Student: Which surface of the target does this binder cover?

Tutor: The target is the ribosomal protein S18 acetylase RimI from Cytophagales. The 75-residue minibinder covers helices and a loop near its N-terminus, along with neighbouring strands rich in aromatic side chains. All structures and binding effects here are computed, and would need experiments to confirm them.

Student: The target sequence is: MTIRPATTADAAPLTELATLTMREAFGPPHNPAELVDEYIQSSITQAALETELTDPRSAFFVLELPDGTLVGYAKLRRHKPPRQMADRNAIEIQRIYLLQSQIGQGQGRMLMEYCLDWARRQGFSAVWLGVWERNARAIAFYERLGFRKIGFHYFQFGSERQRDFWLEKTVTDRPG

The starting binder is: MFEEIYEWLVSIARRTGLFDEEFARKIVEYLRAMSDYLRAQGASEEEVKDFVRKFLLKFLKKLHNMPIIGYQKEN

Backbone model:
Amino acid sequence: MTIRPATTADAAPLTELATLTMREAFGPPHNPAELVDEYIQSSITQAALETELTDPRSAFFVLELPDGTLVGYAKLRRHKPPRQMADRNAIEIQRIYLLQSQIGQGQGRMLMEYCLDWARRQGFSAVWLGVWERNARAIAFYERLGFRKIGFHYFQFGSERQRDFWLEKTVTDRPG
Amino acid sequence: MFEEIYEWLVSIARRTGLFDEEFARKIVEYLRAMSDYLRAQGASEEEVKDFVRKFLLKFLKKLHNMPIIGYQKEN
Repeated sequence: MTIRPATTADAAPLTELATLTMREAFGPPHNPAELVDEYIQSSITQAALETELTDPRSAFFVLELPDGTLVGYAKLRRHKPPRQMADRNAIEIQRIYLLQSQIGQGQGRMLMEYCLDWARRQGFSAVWLGVWERNARAIAFYERLGFRKIGFHYFQFGSERQRDFWLEKTVTDRPG
Repeated sequence: MFEEIYEWLVSIARRTGLFDEEFARKIVEYLRAMSDYLRAQGASEEEVKDFVRKFLLKFLKKLHNMPIIGYQKEN
């Protein structure tokens, strides 16, 4: 299997993959009133992905099986960073998803390492992401990859404020 | 309605690790309290269902724009 940049030719299969990852993570069983399908129909469309794929501030990467089937993807975007990183040339990992069949075999680490290496090769000095404070498994995963917490942002959800942690990893050129 | 929402949120928590089951319980308590408040203000059952649906769609949008990595163990 390989990891490669996506192109506009991937828009249709990437739309199918994004739909499947949403359904695996958030769909049945127990999906009341088919909310996930309503969200998918309104927000995960081929037209929306075609727009994102042509945006020069975004970069997509896909995990591809030998037969061409897409089984994971990442979206990085050049976006105004948190103030703590204002003096860095940083890029955000906004999305990273794998089909359940690919979880637990190191493919998430492989996809992340590809994205970090790509960012280094493009001349970025850092990669950052937001992660909800309650997502202990993801935080542990990012910390093992060398990300560190540099701040947080509040968001309101229900009656309580929640924290999105900002995690950051410096990427550096390595000889050879 | 609320029991199904609770079971759904718990299933997400277990599948993804994005949040814990305590958070799922707190969200359902909030939705129930707000639904009771809206009914007391004269809202119809359809208006209450619409509030709940819109809240949960915003929740899904938040989750969609987070990086989600599966349950990785170091190999």

The first round puts glutamate in place of binder Lys73, a tail residue with no stable target contact. How does predicted affinity change?

Tutor: It holds steady, so the start remains the current lead. Glu73 meets target Gly106 and Phe141 and hydrogen-bonds to the Gly108 backbone. Pinning a loose tail may cost what those contacts earn.

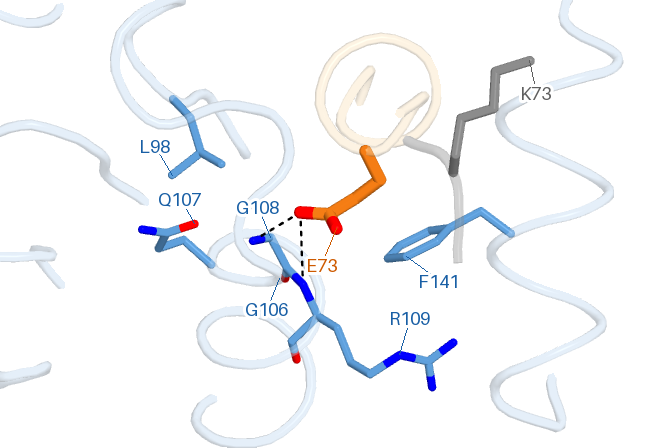
Glutamate (orange) in place of binder Lys73 (gray, overlaid on the new pose), with target Gly106, Gly108 and Phe141 (blue). In every panel, a dashed line is a polar contact in that particular model; the text counts only contacts that most of the models share.

Student: Verdict on tyrosine in place of Lys26, in binder helix 2? The lysine pairs with target Glu160 but sits near the like-charged Arg134.

Tutor: Predicted neutral, and not kept. Tyr26 hydrogen-bonds to target Phe157, Ser159 and Glu160, perhaps just compensating for the lost salt bridge.

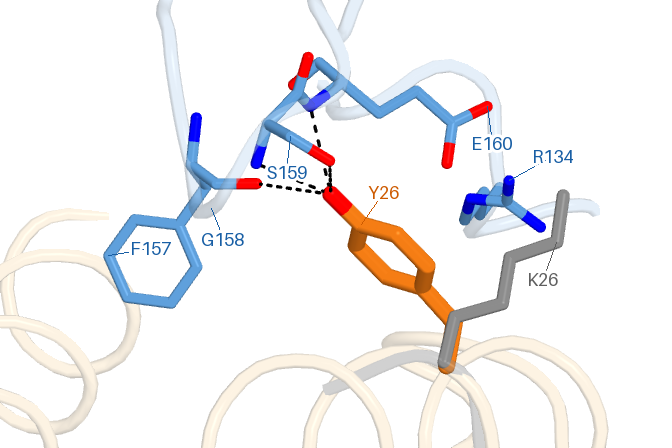
Tyrosine in place of binder Lys26, with target Arg134, Phe157, Ser159 and Glu160.

Student: Take glutamine, isoleucine, arginine and tyrosine in place of Arg15, Leu57, Lys58 and Met66, respectively. The originals touch target Glu24 through Gly27, the Leu35 helix, Phe157 (faintly) and Trp132. Does the binder stick better?

Tutor: No, predicted binding stays roughly where it was, and none is kept. Tyr66 hydrogen-bonds to target Asp164, while Gln15 gives up arginine's bonds to the target backbone, so gains and losses may cancel.

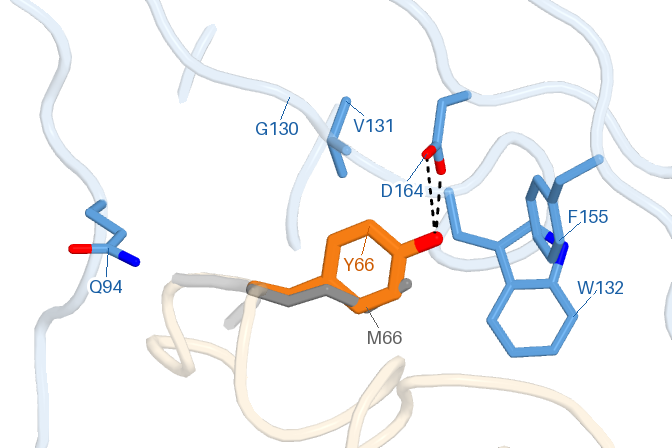
Tyrosine in place of binder Met66, with target Gly130, Val131, Trp132 and Asp164.

Student: Do histidine in place of Lys26 and methionine in place of Arg53 strengthen the hold? The originals form salt bridges with target Glu160 and Glu38.

Tutor: No, modelled binding is about the same, so the current lead stands. His26 hydrogen-bonds to target Glu160, and Met53 only grazes the target. Neither bridge seems essential.

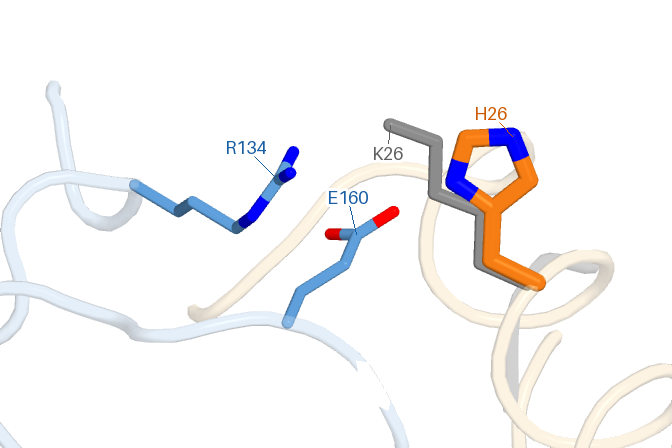
Histidine in place of binder Lys26, with target Arg134 and Glu160.

Student: How's binding affected by glutamine in place of Phe23 in helix 2 and leucine in place of Phe59 in helix 3? Both rings touch target Trp132; the first also meets Arg134 and Gln162, the second Phe157.

Tutor: Positively, in the prediction, making this the current lead. Gln23 stays against target Trp132 and hydrogen-bonds to Gln162, while Leu59 retains target Phe157. Binder Gly17 and Asp20 gain contacts, suggesting that their loop settles closer, but neither change can be credited alone.

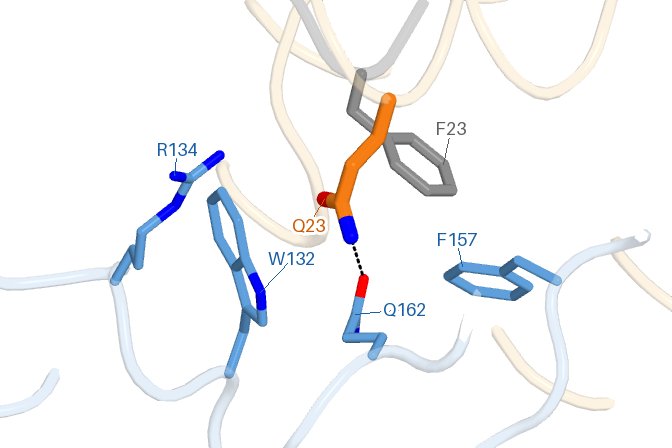
Glutamine in place of binder Phe23, with target Trp132, Arg134 and Gln162.

Student: Describe the effect of glycine in place of Asn75, the binder's terminal residue, which touches target Ile103.

Tutor: Predicted affinity holds steady, and asparagine stays. Gly75 has no lasting contact, so that touch probably matters little.

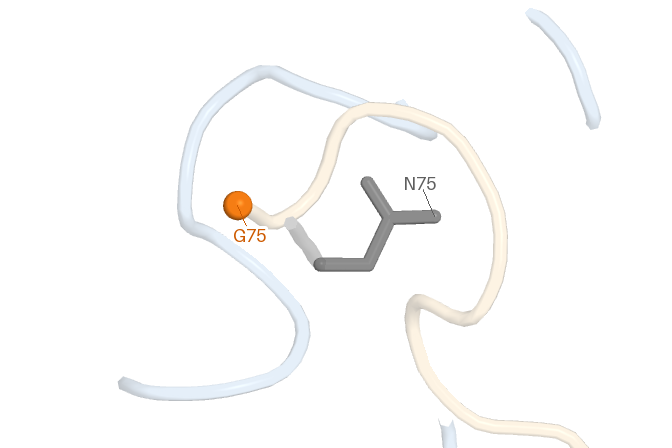
Glycine in place of binder Asn75, with the old binder overlaid on the new pose.

Student: Verdict on tyrosine in place of Gln23, the partner of target Trp132 and Gln162?

Tutor: Neutral by prediction, so glutamine stays. Tyr23 additionally reaches target Phe157 and Arg161, but the binder's tail loses backbone bonds to target Gln94 and Ile96, possibly offsetting that.

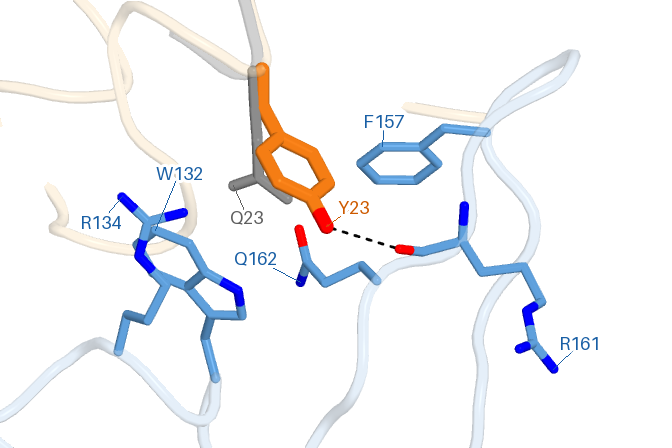
Tyrosine in place of binder Gln23, with target Trp132, Phe157, Arg161 and Gln162.

Student: Does the binder stick better with glutamate in place of Thr16 in helix 1 and serine in place of Leu56 in helix 3? The originals rest against target Ala25 and Leu35.

Tutor: No, predicted binding is worse, and both are dropped. Each new residue keeps its neighbour, but binder Leu18, Asp20 and Ile27 lose contacts with target aromatics. Polar side chains may suit these nonpolar spots poorly, though either change could be responsible.

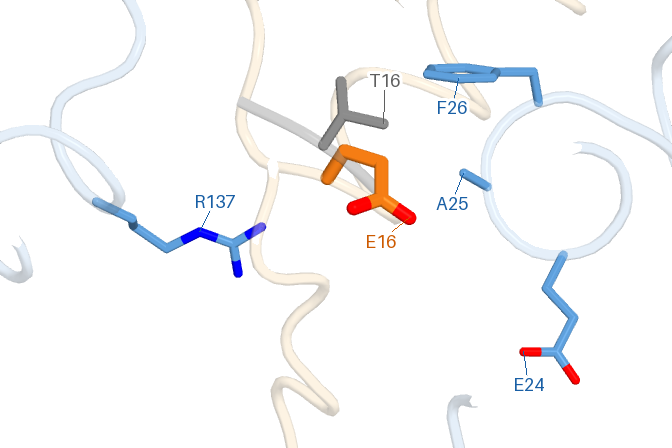
Glutamate in place of binder Thr16, with target Glu24, Ala25 and Phe26.

Student: Does leucine in place of Ile69, which tucks the tail against target Ile96 and Phe141, strengthen the hold?

Tutor: No, computed binding hardly moves, and isoleucine stays. Leu69 keeps both partners and adds target Gly108, so the two isomers appear to fit similarly.

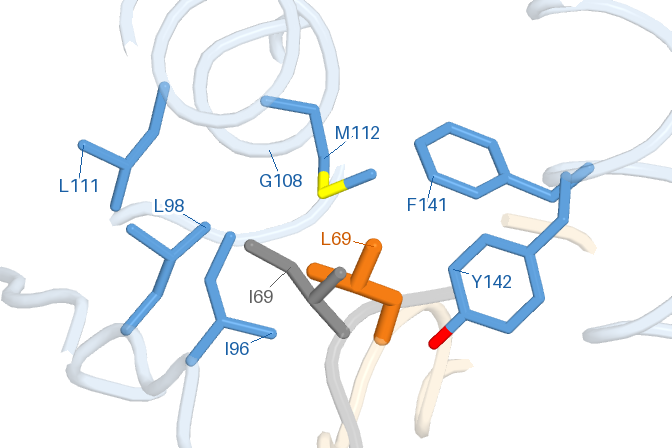
Leucine in place of binder Ile69, with target Ile96, Gly108 and Phe141.

Student: How's binding affected by alanine, phenylalanine, tyrosine and leucine in place of Glu4, Gln23, Lys62 and Ile69? Glu4 skims target His30, Lys62 meets target Phe155 and pairs with Asp164, and the others sit as before.

Tutor: It isn't, really, in the prediction, so none is kept. Tyr62 hydrogen-bonds to target Gln162 and Asp164, while Phe23 trades target Trp132 and Gln162 for Phe157 and Glu160. These effects may balance.

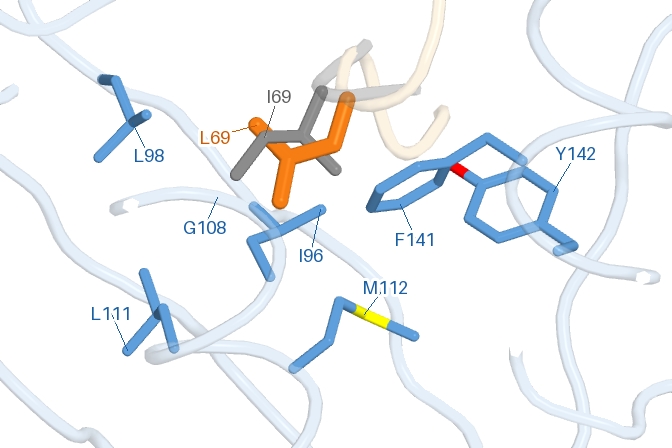
Leucine in place of binder Ile69, with target Ile96, Leu98 and Gly108.

Student: Describe the effect of methionine in place of Glu4, the helix 1 residue skimming target His30.

Tutor: Predicted affinity stays level, and glutamate remains. Met4 leans on target Pro32, probably too peripheral a contact to matter.

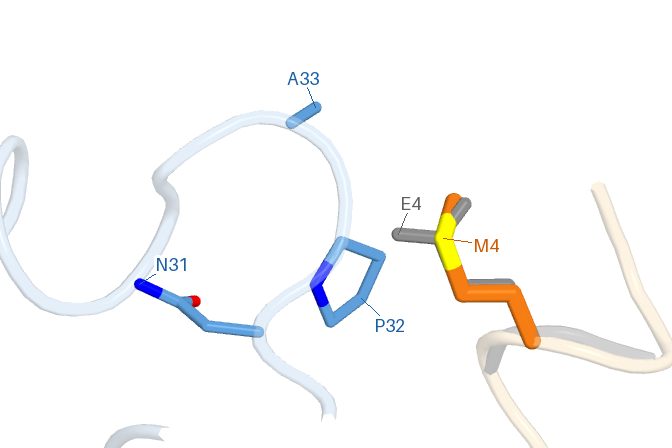
Methionine in place of binder Glu4, with target Asn31, Pro32 and Ala33.

Student: Verdict on phenylalanine in place of Trp8, isoleucine in place of Thr16, and aspartates in place of Gln23 and Asn65? Trp8 bonds to the target's Phe26 backbone and lines its His30 loop. Thr16 touches target Ala25, Gln23 bonds to target Gln162, and Asn65 to target Gln94 and Arg95.

Tutor: Predicted detrimental, so all are discarded. The aspartates form salt bridges with target Arg134 and Arg95, and Ile16 meets target Phe26. However, Phe8 lacks the indole NH for that backbone bond and covers less of the loop, a plausible cause that this round cannot isolate.

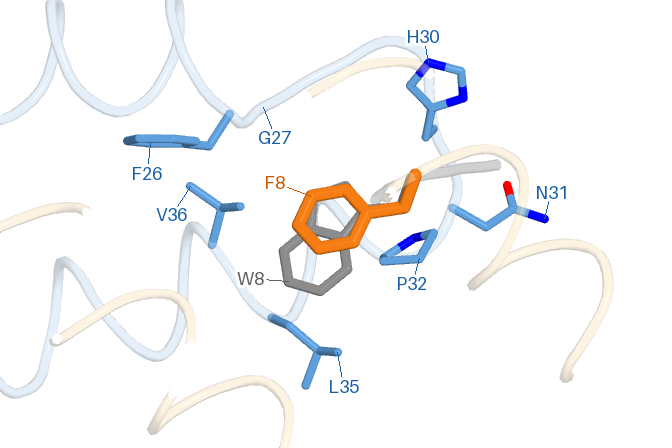
Phenylalanine in place of binder Trp8, with target Phe26, His30, Pro32 and Val36.

Student: Consider tyrosines in place of Ile27 and Lys62, arginine in place of Lys61 and glutamate in place of Gly70. In that order, the originals meet target Phe157, Phe155 with Asp164, Tyr39 and, faintly, Arg137. Does the binder stick better?

Tutor: Yes, predicted binding improves, and all four enter the current lead. Both tyrosines lie against target Phe157 and hydrogen-bond to Gln162, with Tyr62 also bonding to target Asp164. Arg61 keeps target Tyr39, and Glu70 makes little contact. Rings bearing hydroxyls plausibly suit this mixed aromatic and polar patch, though Tyr62 also appears in an earlier neutral combination.

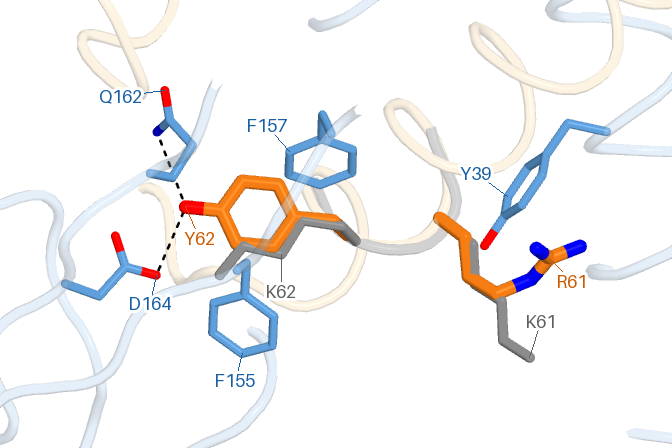
Tyrosine and arginine in place of binder Lys62 and Lys61, with target Tyr39, Phe155, Phe157, Gln162 and Asp164.

Student: Does phenylalanine in place of Leu59, which touches target Phe157, strengthen the hold?

Tutor: Yes, modelled binding strengthens, and this becomes the current lead. The restored ring contacts target Phe157 and Gln162, probably filling the space better. Leucine may therefore not explain the earlier paired gain, although its surroundings now differ.

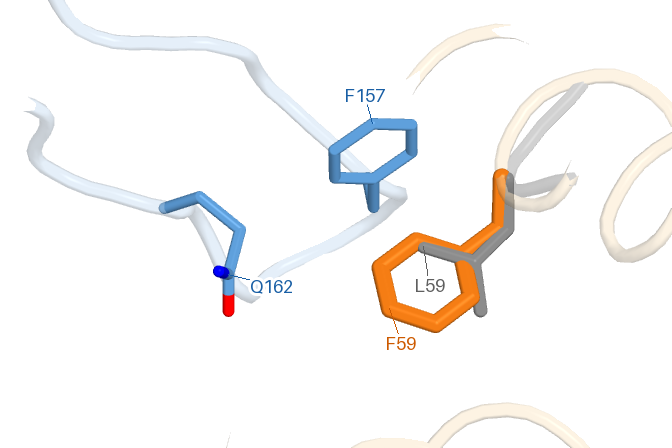
Phenylalanine in place of binder Leu59, with target Phe157 and Gln162.

Student: How's binding affected by isoleucine, tyrosine, threonine and alanine in place of Leu56, Leu60, Ile69 and Glu74? Leu56 touches target Leu35; Leu60 nestles among target Met22, Phe26, Val36 and Tyr39; Ile69 meets target Ile96, Phe141 and Tyr142; Glu74 has no regular partner.

Tutor: Very negatively, by prediction, so the current lead stands. The variant cannot be placed reliably on the target, leaving no new contacts to interpret. Tyr60 might overfill its pocket, or Thr69 weaken a hydrophobic anchor, but both ideas are conjecture.

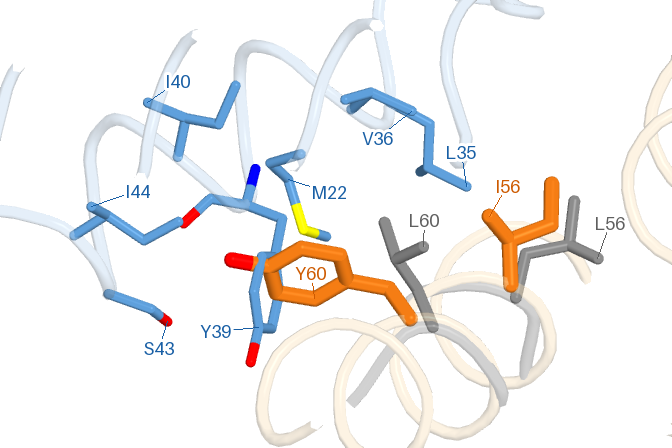
Tyrosine and isoleucine in place of binder Leu60 and Leu56, overlaid on the earlier pose, with target Met22, Leu35, Val36 and Tyr39.

Student: Describe the effect of leucine, valine, tyrosine and phenylalanine in place of Lys26, Leu57, Glu70 and Tyr71. Lys26 touches target Glu160; Leu57 meets target Leu35, Glu38 and Tyr39; Glu70 has no settled contact; Tyr71 touches target Ala25 and Gln100.

Tutor: Predicted affinity holds steady, and none is kept. Tyr70 bonds to the target's Leu98 backbone, Phe71 shifts to target Arg137 and Phe141, and Leu26 retains target Glu160. Val57 keeps only target Leu35, and binder Ile69 leaves target Ile96, so contacts seem merely exchanged.

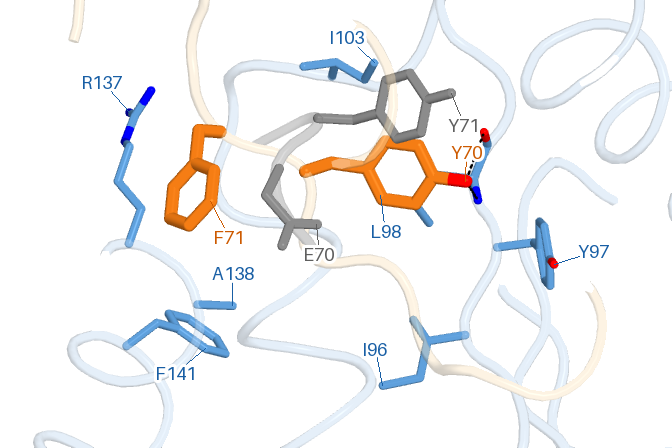
Tyrosine and phenylalanine in place of binder Glu70 and Tyr71, with target Tyr97, Leu98, Ile103, Arg137 and Phe141.

Student: Which design is best overall?

Tutor: The one carrying Gln23, Tyr27, Arg61, Tyr62 and Glu70, with Phe59 restored. It is predicted to bind far better than the start, with a confidently modelled interface. Its sequence is: MFEEIYEWLVSIARRTGLFDEEQARKYVEYLRAMSDYLRAQGASEEEVKDFVRKFLLKFLRYLHNMPIIEYQKEN

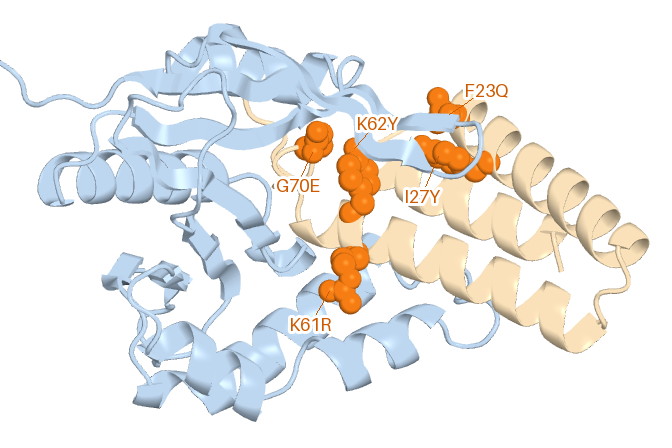
The final complex, with the target pale blue, the binder pale orange and side chains that differ from the start as orange spheres.

Student: So what does this target want from a binder?

Tutor: The predictions favor aromatic rings around target Phe157, with hydrogen bonds to nearby Glu160, Gln162 and Asp164. Binder Tyr27, Phe59, Tyr62 and Gln23 supply these, though only Phe59 shows its benefit as a single change.

They also favor keeping binder Trp8 against the target's Phe26 backbone and following loop, Leu56 and Leu60 against the target's helices, and an aliphatic residue at binder position 69. Binder His64, Asn65 and Ile68 add hydrogen bonds along the target strand from Gln94 to Tyr97.

The changes tried at binder positions 4, 26, 73 and 75 bring no predicted gain. Judging from combined changes, the things to avoid are losing Trp8, replacing Thr16, putting small polar residues at 56 or 69, and adding bulk at 60.